Student: The target is the DUF5615 domain-containing protein from Actinomycetes, and the binder is a minibinder of 64 residues.

Target sequence: MSAERLLLDEMFSPQLAQALHDDGFDVRAVAGDPSLAAASDVDVATWAARDGRRVLTENVRDYVPLVSALEPPLRLLLTSSRRYPRSRRNPAPLLKALTDWLGAGVDRGPIEWLP
Starting binder sequence: EEEFYRRLSPKDARILRAFVHAYRSFVAAGESAGEQEEFRRFLESLLKKRNALLARYFRELIRQ

Modelled complex:
């Protein structure tokens, strides 16, 4: 049974990835990765798919079409700032939601929404 | 519901499964009916561009 490995898109802070890593999860952030500096959404998605990572993003319109366009297939975890604001002042609700999601080990499709 | 997928190419079936699951996941996340409808229309539009049959099957599969 494989653990989910995440790649946070550029809109999420590297500190969030570090906190998840400190909790024992394999999480990376585009924002904290010099090799992905200035990468397009297609480049991020391609790298994630090849590295076996699910992309966390709020950008439904740009990423969902890529799921069917890539091989190996892109996997997504989608979220909304309406539900989980990315504010640096209070990241705790998002961190908790991601920790719970990563730890649950439930049936996962290629496109999932963060509950 | 497996009957819909068996009538499709393996690639089309994979895409349809992914989008049906994405919609069901969105509904389970508890967003408003308006947001659910907006996401549904977005997914359906992408499927229709690829194959109108996929959009029709999607509509049938997500009907409660």
């Amino acid at each position: 049974m494989s653990a989910e490995r995440l790649l946070l898109d550029e809109m999420f802070s590297p500190q969030l990835a570090q906190a998840l890593h400190d909790d024992g999860f394999d999480v990376r952030a585009v924002a904290g990765d010099p090799s992905l500096a200035a990468a397009s959404d297609v480049d991020v998605a391609t790298w994630a798919a090849r590295d076996g990572r699910r992309v966390l993003t709020e950008n439904v319109r740009d990423y969902v079409p890529l799921v069917s366009a890539l091989e190996p297939p892109l996997r997504l975890l989608l979220t909304s700032s309406r539900r989980y604001p990315r504010s640096r002042r209070n990241p705790a609700p998002l961190l908790k939601a991601l920790t719970d999601w990563l730890g649950a080990g439930v049936d996962r499709g290629p496109i999932e929404w963060l509950p | 519901e497996e009957e819909f997928y068996r009538r499709l190419s393996p690639k089309d079936a994979r895409i349809l499964r992914a989008f049906v699951h994405a919609y069901r996941s969105f509904v389970a996340a508890g967003e408003s009916a308006g947001e659910q409808e907006e996401f549904r229309r977005f997914l359906e539009s992408l499927l229709k561009k690829r194959n109108a049959l996929l959009a029709r099957y999607f509509r049938e599969l997500i009907r409660q």

Every structure and every binding effect we discuss is computed; none has been measured in a laboratory.

The first step makes two substitutions in the binder, Ser25 to Gln in helix 2 and Ala33 to Lys in helix 3. What happens?

Tutor: The pair is predicted to bind more tightly than the start, so both substitutions are carried forward. Ser25 already hydrogen-bonds to the target's Glu112 and to the backbone of its Trp113. Gln25 keeps both bonds and also lies against those two residues, probably because its side chain is longer. Lys33, like Ala33, has no steady target contact. Elsewhere, the binder's Ala22 gains a backbone hydrogen bond to Trp113, while its Arg14 loses a salt bridge with the target's Glu71. Since the two changes come together, the gain can't be assigned to Gln25 alone.

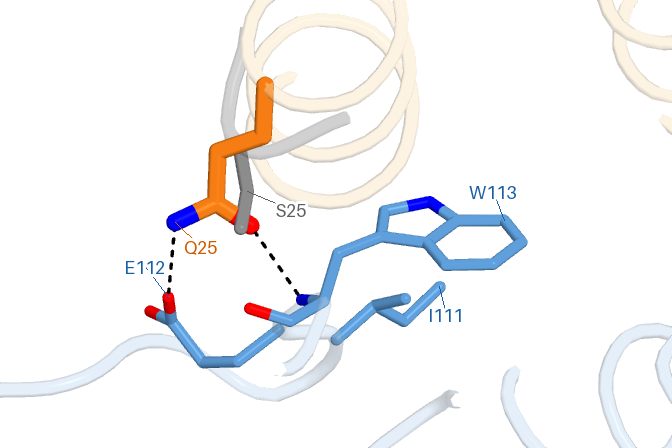
Close-up of Ser25 to Gln, with the old side chain in gray, the new one in orange, and the target's Ile111, Glu112 and Trp113 in blue. In every panel, a dashed line is a polar contact in that particular model; the discussion ignores those that don't recur across predictions.

Student: Next, Phe26 to Val, also in helix 2. An aromatic ring gives way to a small branched side chain.

Tutor: Computed binding goes down, and Phe26 stays. Both side chains rest against the target's Trp113, but valine is smaller and probably covers less of it. The backbone hydrogen bond from the binder's Ala22 to Trp113 also disappears.

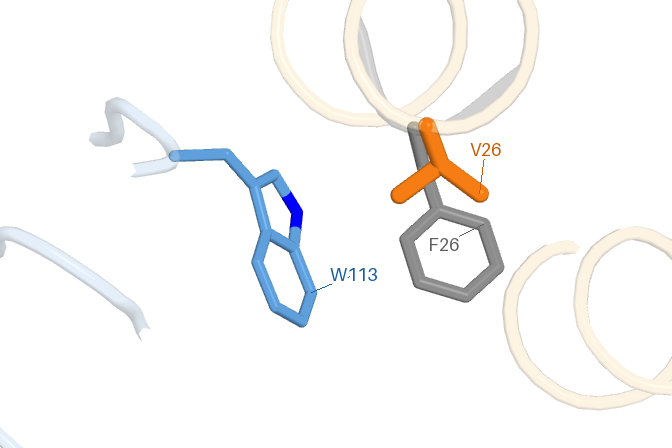
Close-up of Phe26 to Val beside the target's Trp113.

Student: Now helix 3: Phe42 to Trp, one aromatic side chain for a larger one.

Tutor: This is predicted to diminish binding by a large margin, so the running best keeps Phe42. Phe42 sits among the target's Val60, Arg61, Val64 and Pro65, and Trp42 still touches all four. What goes missing is next door, where the binder's Phe39 loses its contact with Val60. Perhaps the bulkier tryptophan crowds this patch, though the contacts alone don't account for so large a drop.

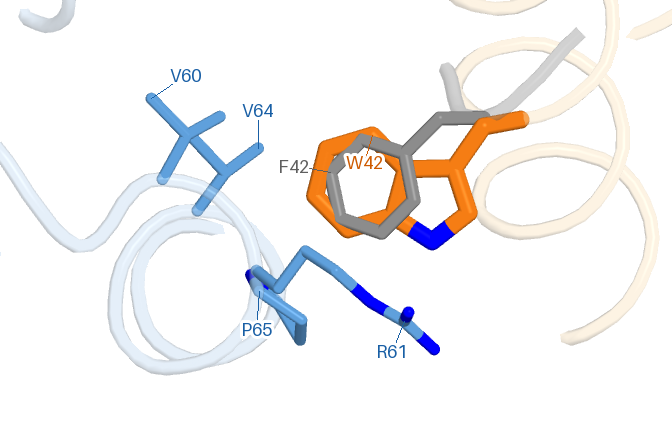
Close-up of Phe42 to Trp, with the target's Val60, Arg61, Val64 and Pro65.

Student: Back to position 26, this time Phe26 to Leu.

Tutor: Leucine is predicted to boost binding, and Leu26 joins the running best. Like phenylalanine and valine, it lies against the target's Trp113, so the list of contacts doesn't separate the three. One reading is that the spot favors a greasy side chain of middling size, larger than valine but without phenylalanine's ring.

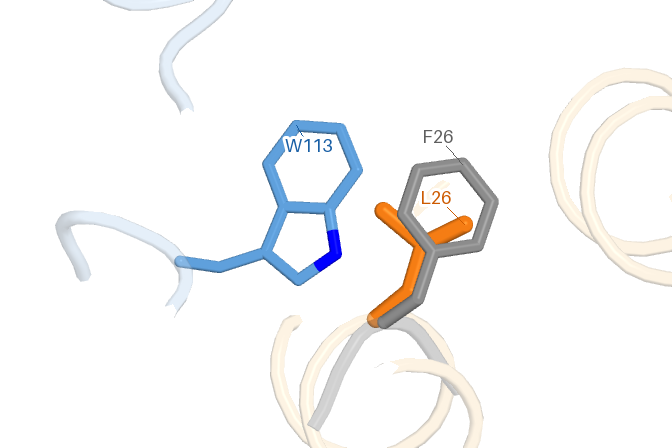
Close-up of Phe26 to Leu beside the target's Trp113.

Student: One helical turn further along helix 2 comes Ala29 to Leu. Does a larger greasy side chain matter there?

Tutor: It is predicted to bind more tightly, and Leu29 is carried forward. With alanine, the only contact here is a backbone hydrogen bond to the target's Arg83. With leucine that bond is gone, but the side chain reaches the target's Trp113 and Pro115. The new nonpolar contact probably outweighs the lost bond.

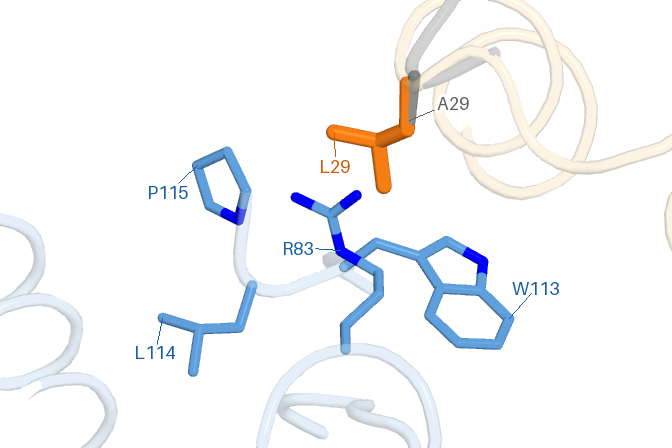
Close-up of Ala29 to Leu, with the target's Arg83, Trp113, Leu114 and Pro115.

Student: Then two substitutions that each add a hydroxyl group: Ala22 to Ser in helix 2 and Phe39 to Tyr in helix 3.

Tutor: Computed binding hardly moves, so the running best stays as it is. Ser22 still touches the target's Ile111 and keeps the backbone hydrogen bond to Trp113. Tyr39 still lies against Val60 and Trp113, as Phe39 does. The added hydroxyls make no new contact with the target, which fits the flat result.

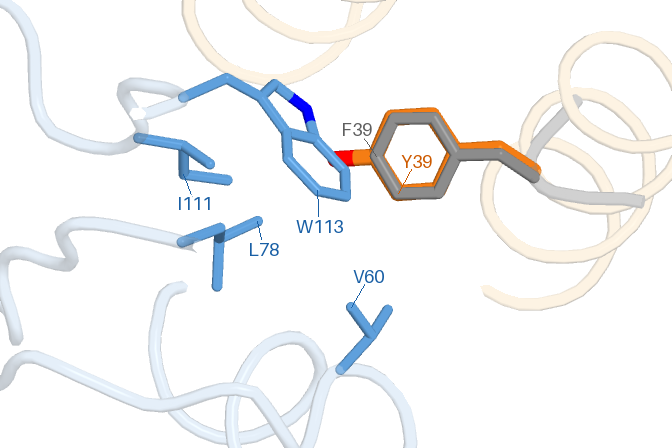
Close-up of Phe39 to Tyr, with the target's Val60, Leu78, Ile111 and Trp113.

Student: The next step has three: Arg14 to Phe and Ile15 to Val in helix 2, plus Arg50 to Ile in helix 3.

Tutor: Again there is no real change in predicted binding, and none of the three is kept. In the running best, Arg14 rests on the target's Pro73; Phe14 does too and adds Pro110. Val15 touches Ser68 just as Ile15 does, and residue 50 only grazes Ser68 either way. Phe14's extra contact may be a small gain that something else cancels, but the combination can't show that.

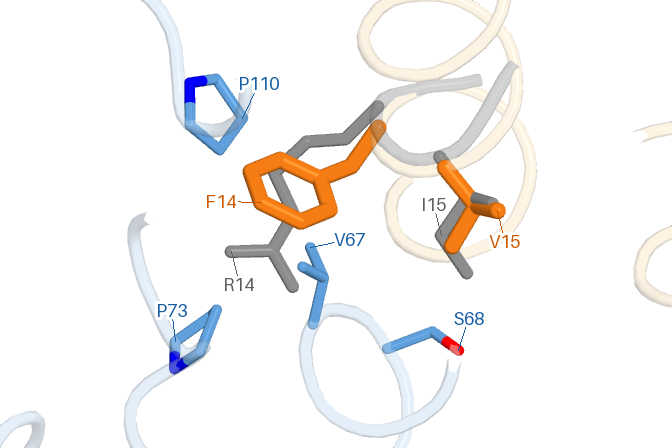
Close-up of Arg14 to Phe and Ile15 to Val, with the target's Val67, Ser68, Pro73 and Pro110.

Student: Arg14 to Phe returns, now with Glu37 to Asp in helix 3 and Leu61 to Ile in helix 4.

Tutor: This combination is predicted to bind more tightly, and all three substitutions enter the running best. Phe14 again meets the target's Pro73 and Pro110, a nonpolar match that plausibly helps. Residues 37 and 61 have no steady target contact before or after. Nearby, the binder's Lys11 gains a hydrogen bond to the backbone of Ser68, while its Glu31 loses a salt bridge with Arg82. Phe14 makes the same contacts in the previous step without a gain, so it can't take the credit alone.

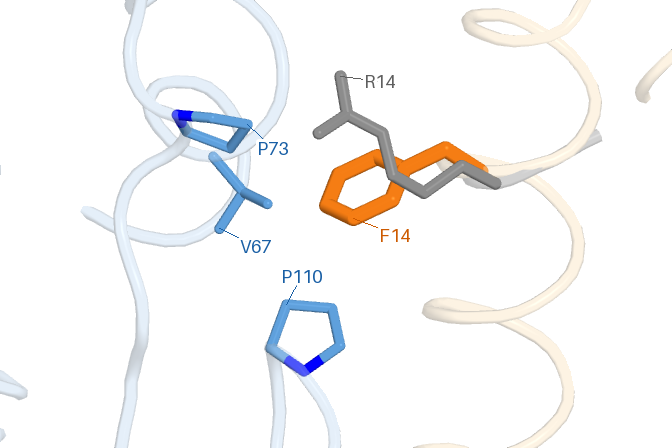
Close-up of Arg14 to Phe, with the target's Val67, Pro73 and Pro110.

Student: Now Leu29 to Phe in helix 2, together with Phe39 to Ile in helix 3.

Tutor: Computed binding goes down, and both originals stay. Phe29 holds on to the target's Pro115 but loses Trp113. Ile39 keeps Val60 and loses Trp113 as well, and the binder's Phe42 no longer touches Val64. Losing two contacts with Trp113 probably hurts, though the step doesn't show which substitution costs more.

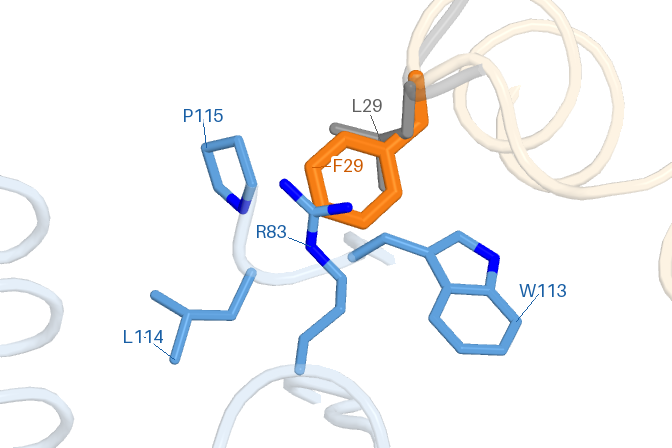
Close-up of Leu29 to Phe, with the target's Arg83, Trp113, Leu114 and Pro115.

Student: Another triple: Phe14 to His and Leu26 to Gly in helix 2, and Leu46 to Ile in helix 3.

Tutor: The triple is predicted to bind more weakly and is not kept. His14 still touches the target's Pro110 but loses Pro73. Gly26, with no side chain to offer, has only a marginal contact with Trp113. Ile46 keeps Pro65 and adds Val64. The binder's Glu31 regains its salt bridge with Arg82, while Lys11 loses its bond to the backbone of Ser68. The lost nonpolar contact at 14 and 26 is a likely cause, but the shares can't be separated.

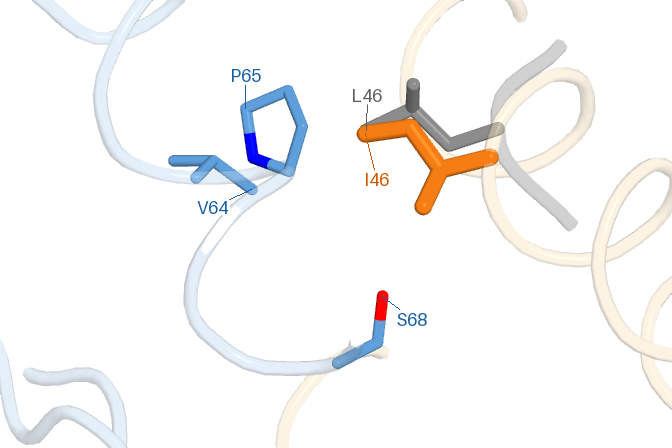
Close-up of Leu46 to Ile, with the target's Val64, Pro65 and Ser68.

Student: A single substitution follows in helix 2: Phe19 to Tyr.

Tutor: Predicted binding is about level with the running best, which keeps Phe19. Both side chains lie against the target's Val64 and Ile111. Tyrosine keeps the aromatic ring, and its hydroxyl finds no new partner on the target.

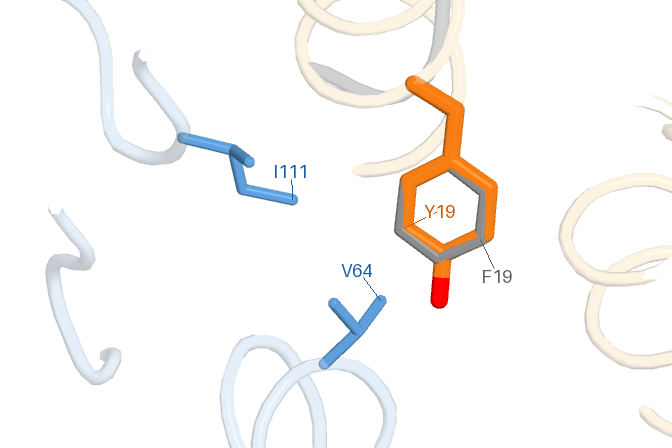
Close-up of Phe19 to Tyr, with the target's Val64 and Ile111.

Student: Next, His21 to Asp in helix 2, which brings in a negative charge.

Tutor: Perhaps surprisingly, it makes little difference to computed binding, and His21 stays. His21 touches and hydrogen-bonds to the target's Glu112, whereas Asp21 places a like charge near it. The binder's Gln25 also gives up its bond to Glu112 and gains one to the backbone of Ile111. That new bond may offset some of the cost of the like charges.

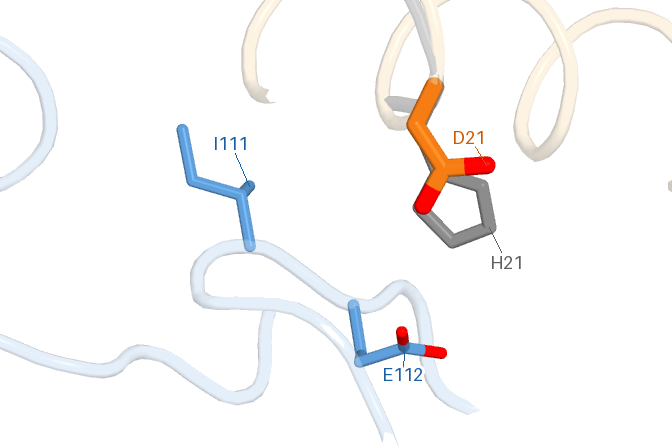
Close-up of His21 to Asp, with the target's Ile111 and Glu112.

Student: The same position changes again, His21 to Phe, alongside its neighbor Ala22 to Asn.

Tutor: Predicted binding falls a long way, and neither is kept. The model gives no reliable placement for this variant, so its new contacts can't be described. What is at stake is His21's hydrogen bond to the target's Glu112, along with Ala22's contact with Ile111 and backbone bond to Trp113. Asparagine is larger and more polar than alanine, which may suit the spot beside Ile111 poorly, but the pair leaves the blame undecided.

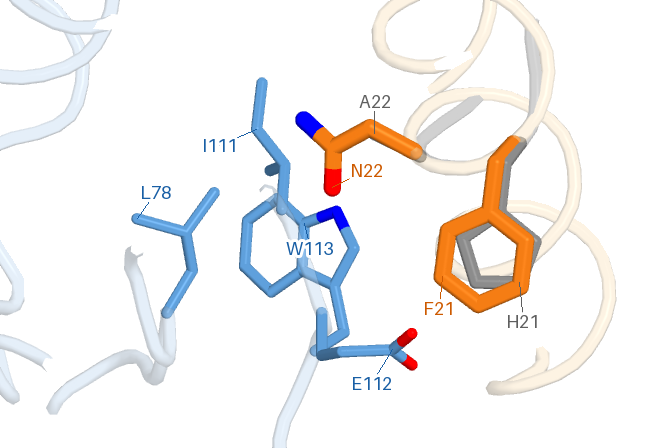
Close-up of His21 to Phe and Ala22 to Asn, laid onto the earlier design's pose, with the target's Leu78, Ile111, Glu112 and Trp113.

Student: Now Ala18 to Gln in helix 2, a small side chain for a longer, polar one.

Tutor: It is predicted to diminish binding, so Ala18 remains. Alanine touches the target's Pro110 and Ile111; glutamine keeps only Ile111. A polar side chain probably gains little beside these nonpolar residues, and here it makes no hydrogen bond to repay the loss.

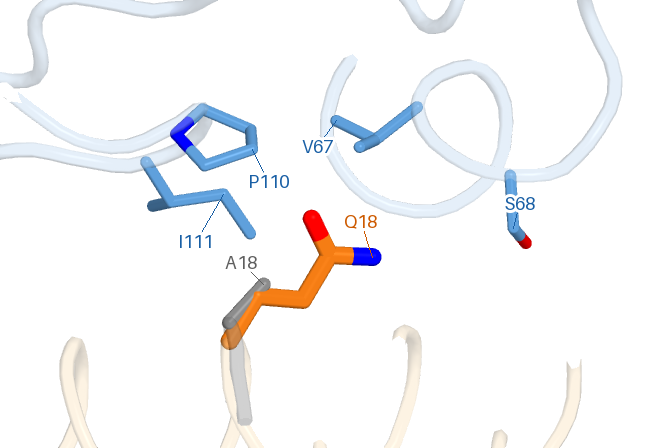
Close-up of Ala18 to Gln, with the target's Val67, Ser68, Pro110 and Ile111.

Student: Three together: Leu29 to Glu in helix 2, with Leu46 to Phe and Arg50 to Tyr in helix 3.

Tutor: Computed binding drops sharply, and the running best is unchanged. Glu29 still touches the target's Pro115 but loses Trp113, and a charged side chain is a doubtful match for that nonpolar contact. Phe46 keeps Pro65, while Tyr50 loses the slight touch on Ser68 that Arg50 has. Glu29 is a reasonable suspect, not a proven one.

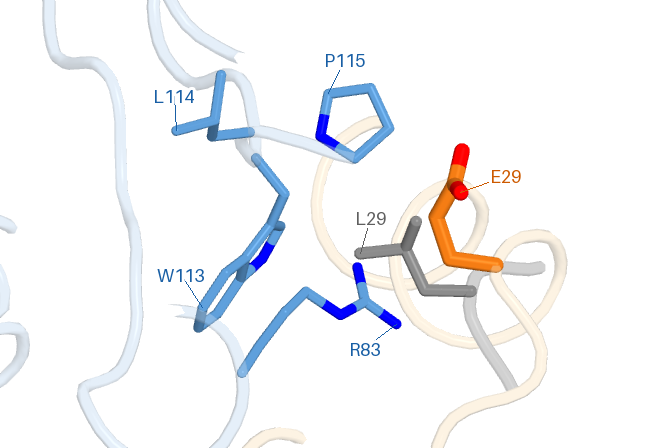
Close-up of Leu29 to Glu, with the target's Arg83, Trp113, Leu114 and Pro115.

Student: Ala22 to Ser and Phe39 to Tyr come back, now joined by Ile15 to Val.

Tutor: The trio is predicted to bind about as well as the running best, which stays put. Ser22 and Tyr39 keep every contact of the residues they replace, as in their earlier step. Val15, a little smaller than isoleucine, has only a fleeting contact with the target's Ser68, with no visible penalty.

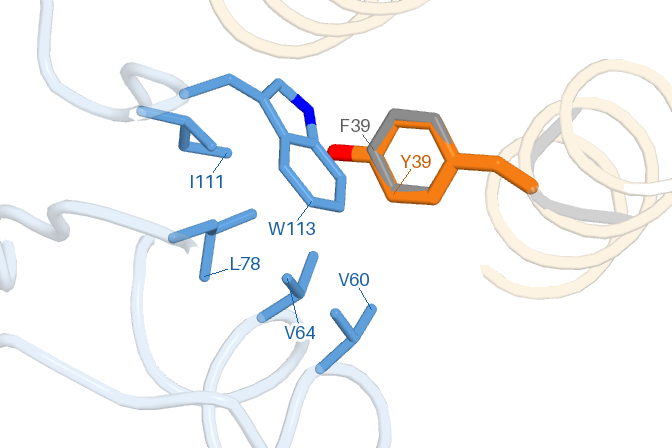
Close-up of Phe39 to Tyr, with the target's Val60, Val64, Leu78, Ile111 and Trp113.

Student: What about Arg50 to Thr, alone, in helix 3?

Tutor: Predicted binding stays essentially the same, and Arg50 is retained. Its slight contact with the target's Ser68 vanishes with threonine, while the binder's Ile15 picks up Val67. Position 50 seems to sit at the margin of the interface, where there is little to lose.

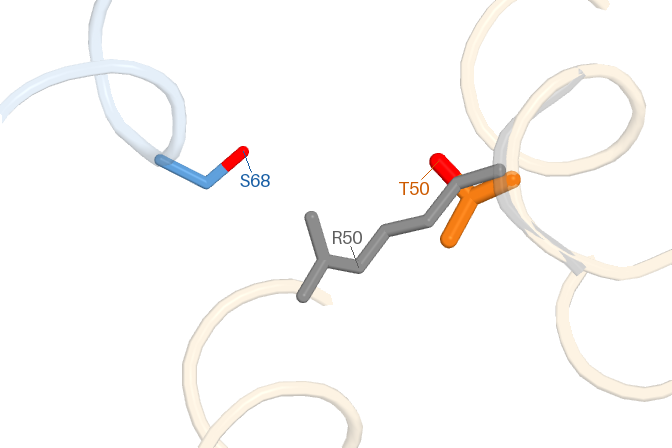
Close-up of Arg50 to Thr beside the target's Ser68.

Student: And Ile15 to Ser and Gln25 to Val in helix 2, with Arg50 to Tyr in helix 3?

Tutor: This triple is predicted to bind far more weakly, and it is not kept. The model again offers no trustworthy placement, so only the old contacts can be discussed. Gln25 hydrogen-bonds to the target's Glu112 and to the backbone of Trp113, and valine's side chain can form neither bond. That is a likely part of the loss, but Ser15 and Tyr50 change at the same time.

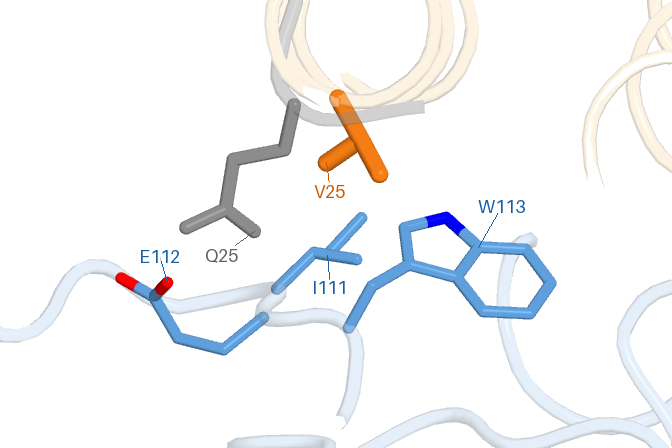
Close-up of Gln25 to Val, with the target's Ile111, Glu112 and Trp113.

Student: So which design finishes as the best?

Tutor: It is the one reached with Phe14, Asp37 and Ile61, which also carries Gln25, Leu26, Leu29 and Lys33. It is predicted to bind far more tightly than the start.

Final binder sequence: EEEFYRRLSPKDAFILRAFVHAYRQLVALGESKGEQDEFRRFLESLLKKRNALLARYFREIIRQ

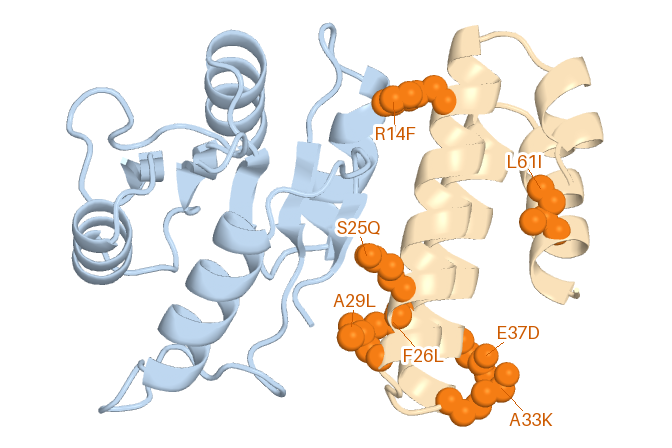
The whole final complex, with the target in pale blue, the binder in pale orange, and the side chains that differ from the start as orange spheres.

Student: What, then, does this target want from a binder?

Tutor: The predictions favor a mostly nonpolar face on helices 2 and 3, with polar groups at a few set places. The target's Trp113 is central. Leucine does best at 26, ahead of phenylalanine and valine, and leucine at 29 beats alanine; phenylalanine or glutamate at 29 appears only in combinations that lose. At 39, phenylalanine and tyrosine look interchangeable, while isoleucine is seen only in a losing pair.

Beside the target's Val60, Arg61, Val64 and Pro65, position 42 wants phenylalanine and not the bulkier tryptophan. Position 19 accepts either phenylalanine or tyrosine against Val64 and Ile111. Near Pro110, position 18 should stay small and nonpolar, since glutamine costs binding. Phenylalanine at 14 suits Pro73 and Pro110, though its benefit is never isolated. At 22, alanine or serine will do, and asparagine is a risk.

For polar contacts, glutamine at 25 is favored for reaching Glu112 and the backbone of Trp113, with the caveat that it arrives alongside Lys33. Position 21 tolerates histidine or aspartate. Binder glutamates 31 and 35 pair with the target's Arg83 and Arg82 in the final model, so keeping those negative charges seems sensible, although neither is ever substituted. Position 50 matters little, at least when arginine becomes threonine.

The main things to avoid, as the predictions have it, are extra bulk at 42, a polar side chain at 18, and side chains at 26 too small to cover Trp113.